Side-chain requirements for a nanobody against a melon pentatricopeptide repeat protein

The surface covered by the binder was a largely helical face of a pentatricopeptide repeat-containing protein from Cucumis melo var. makuwa, where nonpolar side chains lay among charged and polar ones. The binder was a nanobody of 124 residues. All structures and binding effects described here were computed, and none was measured.

Target sequence: MWVFLLTSKLLRLYTSFGYMEDAHQVFDEIGNHNFSALAWNSLISGYAELGLYVDALALYFQTVEEGVEPDHFTFPRVLKACGGIGSIQTGEAVHRHVVRSGFAGHVFILNALVDMYSKCGSIVRAREVFDQIVYKDIVSWNSMLTGYTPWASL

Starting nanobody: QVQLVESGGGLVQAGGSLRLSCAASGRLFIRYAGGWFRQAPGKEREFVAAIRNSGGTTYYADSVKGRFTISRDNAKNTVYLQMNSLKPEDTAVYYCAAGLIVDRDFSEEIVSYWGQGTQVTVSS

Here is the predicted structure of the unmutated complex.
Amino acid sequence: MWVFLLTSKLLRLYTSFGYMEDAHQVFDEIGNHNFSALAWNSLISGYAELGLYVDALALYFQTVEEGVEPDHFTFPRVLKACGGIGSIQTGEAVHRHVVRSGFAGHVFILNALVDMYSKCGSIVRAREVFDQIVYKDIVSWNSMLTGYTPWASL
Amino acid sequence: QVQLVESGGGLVQAGGSLRLSCAASGRLFIRYAGGWFRQAPGKEREFVAAIRNSGGTTYYADSVKGRFTISRDNAKNTVYLQMNSLKPEDTAVYYCAAGLIVDRDFSEEIVSYWGQGTQVTVSS
Repeated sequence: MWVFLLTSKLLRLYTSFGYMEDAHQVFDEIGNHNFSALAWNSLISGYAELGLYVDALALYFQTVEEGVEPDHFTFPRVLKACGGIGSIQTGEAVHRHVVRSGFAGHVFILNALVDMYSKCGSIVRAREVFDQIVYKDIVSWNSMLTGYTPWASL
Repeated sequence: QVQLVESGGGLVQAGGSLRLSCAASGRLFIRYAGGWFRQAPGKEREFVAAIRNSGGTTYYADSVKGRFTISRDNAKNTVYLQMNSLKPEDTAVYYCAAGLIVDRDFSEEIVSYWGQGTQVTVSS
């Protein structure tokens, strides 16, 4: 347990200084299913904080292919990356994974999906997800508004 | 700074062979899928081949399948394209790319890093 926390903090520190090669090498050398989940989220967060969305997505797809299961905290970060690069293709792939994993009922994941589709320019898909939200919150409405003003989401 | 540098292009007679190389800085092809696109004069850039960063699975356009082979050397952080049985219609600028494979597709939309391109000319 302490090795995971220390590794996660070390990875965050390296990513904040832009030492991404060193940070990711540490993650790769751990190379372990159970022990990499916490480090995985930290590395994705580090990439996302730096605006390196493709790096975050590359890690996501590689790790999922290696059999590391995402949790409900991973999906919003990955969806933010999809929206950040404007890739409907990656966004739809992540959306299908959300459904397969049983997380499609969580409002914060639905909000992230609405925001992602809005930023990718698919207002029809954004609205379809938005209509699935039973108890819409302010984030729900703001995410849908992004779809009507795509130029403002810079 | 990430850079992709192609080499190995040139002039070759139809039926001949060329081997393209794409060297990357850092650990790019360990973490990203590698691939090749090409653009003939007056045409849109088209997918040629891709290789996953893990597992080594490869993908090819129908027009090159059986003639071209993509491979990689992670120790050198380099991706290769072996082009055999070259035809005049293979004449193009060949671009190395690093990006994502999603649903077995390596589209231009999800390419993050491009090389400058190398000319391949196949004379009849």

Numbering ran sequentially along each chain, without an antibody scheme. The starting nanobody engaged the target through its binding loops, CDR1, CDR2 and CDR3. Each candidate carried one edit to the template, meaning the best design up to that point.

The first candidate, L100F in CDR3, was predicted to be about as good a binder as the template. Leucine had rested against target L57 and A58; phenylalanine also reached F61, and binder S54 gained a hydrogen bond to target E65. These additions brought no evident benefit, and leucine stayed.

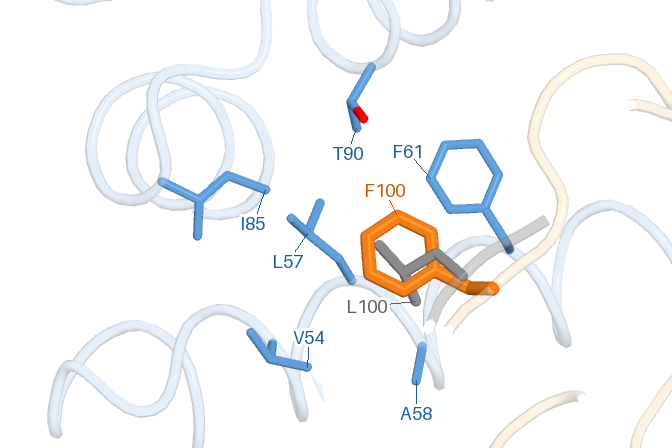
L100F near target L57, A58 and F61, with the old side chain in gray, the new in orange and target residues in blue. Dashes in these pictures mark polar contacts in a single prediction; some don't hold up in repeat predictions, and the text doesn't count them.

With D103N in CDR3, the binder underperformed the template in the predictions. Aspartate had formed a salt bridge with target R96, whereas asparagine could not be placed reliably. Because the side chains are similar in size, the missing negative charge was the likely cause. D103 was retained.

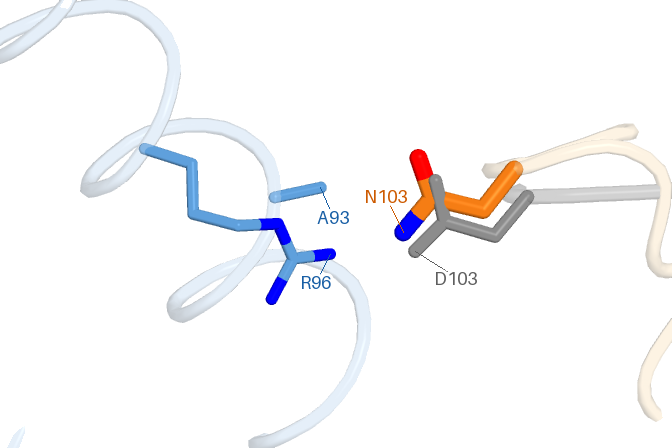
D103N beside target A93 and R96.

For V102S, also in CDR3, predicted binding moved downward. Valine had packed against target F61, Q89 and T90, with a backbone hydrogen bond to Q89; serine kept only F61. Binder D103 now touched target A93, and binder R104 pressed against the like-charged target R96. Lost packing, perhaps with repulsion, plausibly explained the decline, and the edit was dropped.

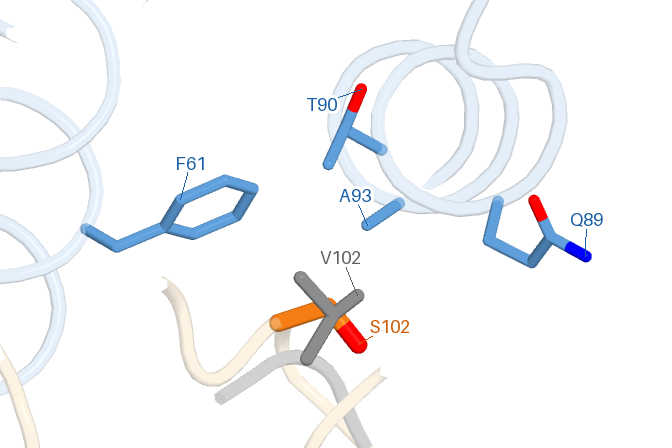
V102S among target F61, Q89, T90 and A93.

The CDR1 edit R31Y seemed to help modelled binding. Arginine had paired with target E21 and D28 and leaned on H24, while tyrosine lay against W40, A58, L59 and Q62, a largely nonpolar patch suited to a ring. Meanwhile binder R27 took over the H24 contact and the D28 salt bridge, and binder L28 met target Y47. The loop apparently gained packing while keeping its hold on the acidic patch. This candidate became the template.

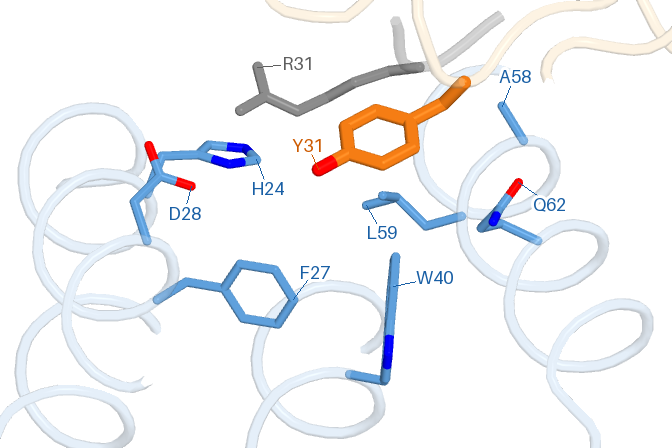
R31Y with target H24, D28, W40, A58, L59 and Q62.

If L100M was introduced into this template, binding was expected to stay about the same. Methionine covered target L57, A58 and F61, as leucine by now did, which suggested interchangeable hydrophobic packing. Elsewhere, binder R52 gained contact with target E65 and binder S107 a hydrogen bond to target Q89, while binder Y31 lost target A58. The template stood.

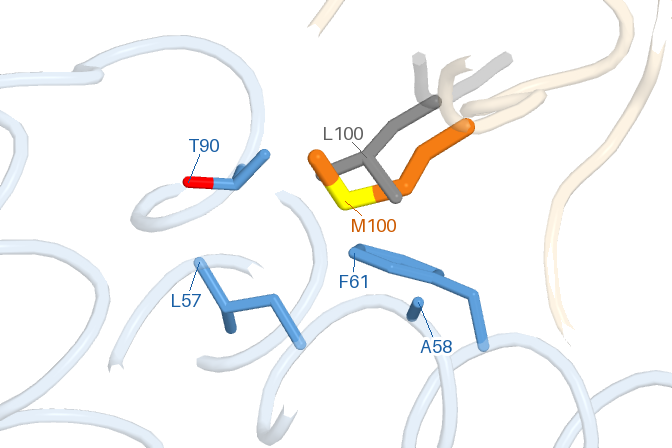
L100M near target L57, A58, F61 and T90.

After R27I in CDR1, the binder was predicted to hold the target far more loosely than the template did. Arginine had formed salt bridges with target E21 and D28 and lain against H24. Isoleucine, whose placement was uncertain, offered no charge to those acids, which probably accounted for the loss. Arginine was kept.

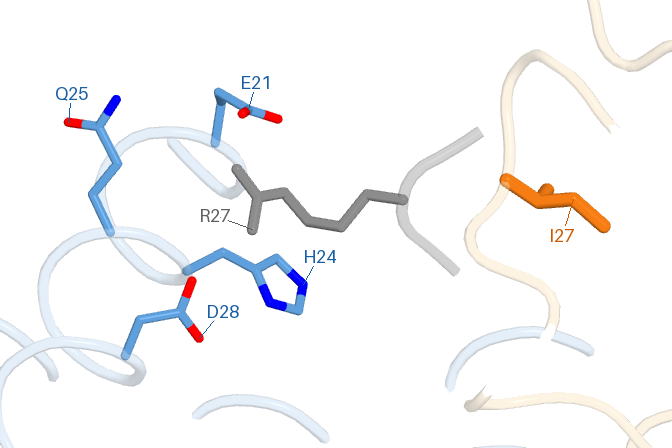
R27I, superimposed on the template's pose, near target E21, H24, Q25 and D28.

The L100I candidate was computed to bind about as well as the template. Isoleucine met the same target residues as leucine, L57, A58 and F61, so this nonpolar patch appeared indifferent to where the side chain branched. The edit was not adopted.

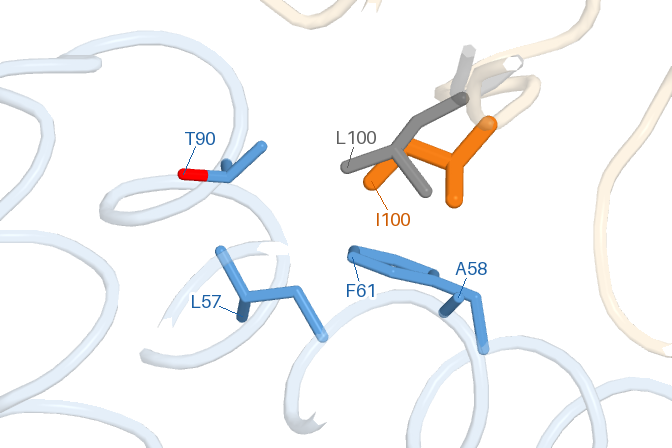
L100I alongside target L57, A58, F61 and T90.

With Y32W in CDR1, the binder fell far short of the template in predicted binding. Tyrosine had packed against target V54 and A58 and made hydrogen bonds to the backbone of V54 and D55 and to the D55 side chain. Tryptophan preserved the packing without those bonds, suggesting that a larger ring could not replace the hydroxyl. Binder Y31 also lost target A58, while binder L28 gained target H24. Tyrosine remained.

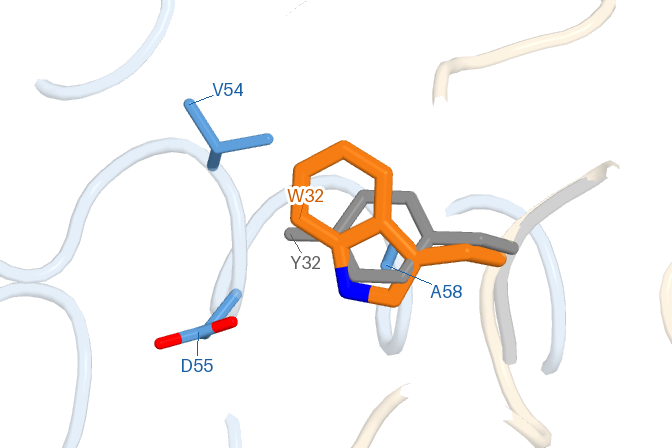
Y32W beside target V54, D55 and A58.

For S107R in CDR3, predicted binding moved in neither direction. Serine had only grazed target Q89, and the longer arginine lay against it. That contact seemed to contribute little, and the template was unchanged.

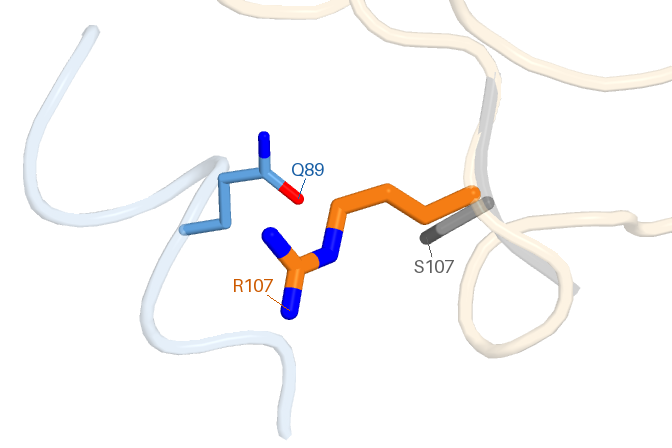
S107R next to target Q89.

The edit R27T seemed to hurt computed binding. Threonine made no lasting contact in place of arginine's salt bridges to target E21 and D28 and its packing against H24, although binder L28 picked up H24. As with isoleucine, a short, neutral side chain apparently served this acidic patch poorly, and the edit was discarded.

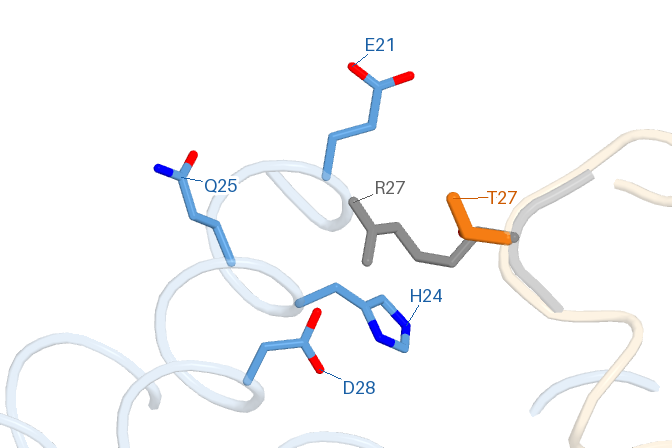
R27T near target E21, H24, Q25 and D28.

If Y32L was introduced, binding was expected to weaken. Leucine still touched target A58 but lacked tyrosine's packing against V54 and its hydrogen bonds to V54 and D55. Together with the tryptophan result, this implied that hydrophobic bulk alone was insufficient here. Y32 was again retained.

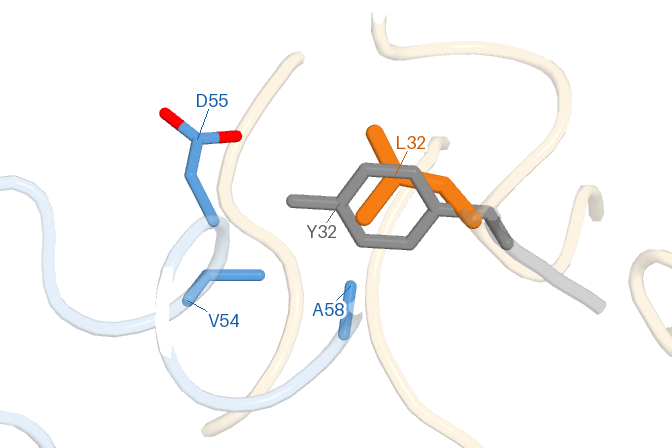
Y32L with target V54, D55 and A58.

After S112A in CDR3, the binder was predicted to hold the target more tightly than the template did. Serine and alanine both sat against target V54, and binder I110 gained contact with target T90. Removing a hydroxyl beside a nonpolar valine may have improved the fit or let the loop settle differently. This candidate, which also carried R31Y, became the template.

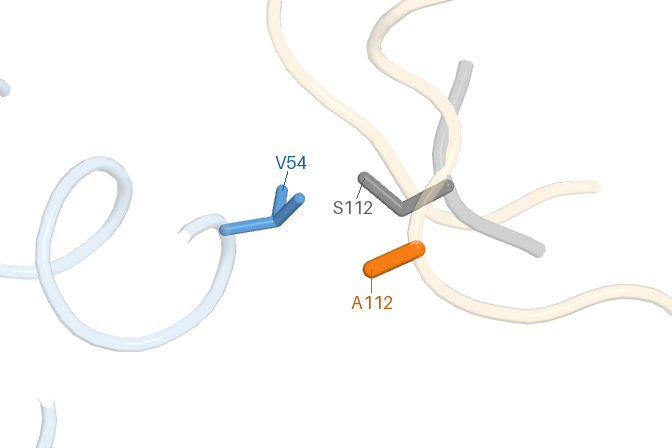
S112A beside target V54.

The CDR3 candidate E109K was modelled as about equal to the new template in binding. Glutamate had made no persistent contact, whereas lysine formed a hydrogen bond to the backbone of target G86. Such a bond may gain little when water competes for it, and the edit was not carried forward.

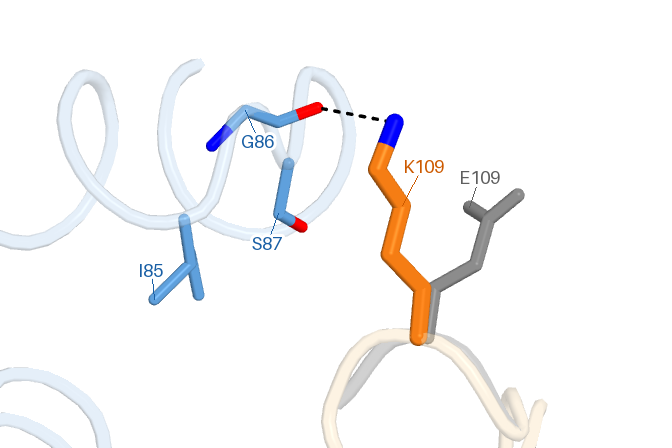
E109K near target I85, G86 and S87.

With R104G in CDR3, the binder matched the template in the predictions. Neither residue touched the target consistently, so the side chain appeared dispensable in this setting. The template stayed as it was.

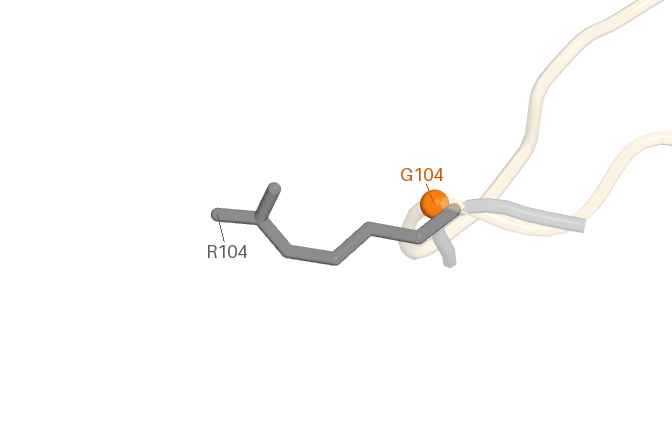
R104G, with no target residue near enough to be drawn.

For Y31L, predicted binding moved sharply downward. Leucine kept tyrosine's contacts with target L59 and Q62 but lost W40 and A58, and binder Y32 lost its hydrogen bond to the backbone of target V54. The ring probably both spanned the patch and helped position its neighbour. The edit was rejected.

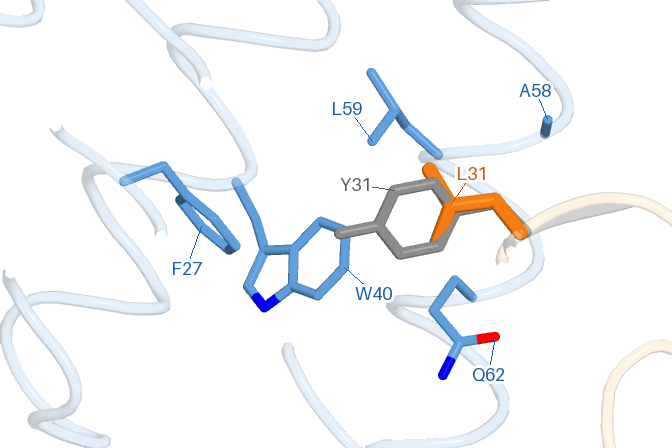
Y31L among target F27, W40, A58, L59 and Q62.

The best design overall combined R31Y and S112A. It was predicted to bind far better than the starting nanobody, although confidence in its modelled interface was only moderate.

Final nanobody: QVQLVESGGGLVQAGGSLRLSCAASGRLFIYYAGGWFRQAPGKEREFVAAIRNSGGTTYYADSVKGRFTISRDNAKNTVYLQMNSLKPEDTAVYYCAAGLIVDRDFSEEIVAYWGQGTQVTVSS

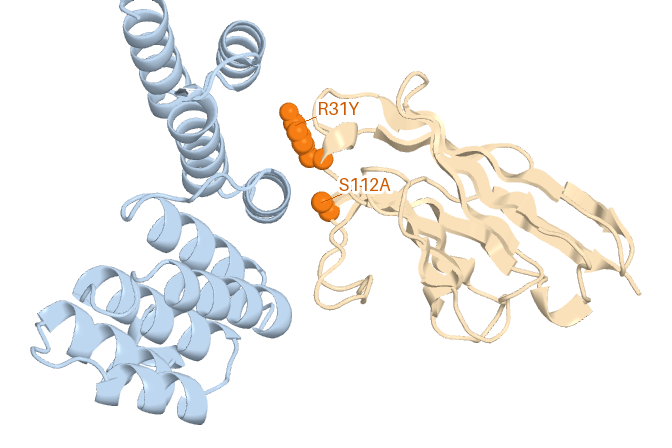
The whole final complex, with the target in pale blue, the binder in pale orange and the side chains changed by R31Y and S112A as orange spheres.

In CDR1, the predictions favored a long, positive side chain at binder position 27, facing target E21 and D28, and tyrosine at 31, spread across target W40, A58, L59 and Q62. They also favored tyrosine at 32, for its hydrogen bonds to target V54 and D55. In CDR3, they favored valine at 102 against target F61, Q89 and T90, a negative charge at 103 opposite target R96, and the small, nonpolar alanine at 112 beside target V54. Binder position 100 accepted every hydrophobic residue tried, while the edits at 104, 107 and 109 made little difference. The choices to avoid, on these predictions, were short neutral residues at 27, leucine or a return to arginine at 31, leucine or tryptophan at 32, serine at 102, and loss of the charge at 103.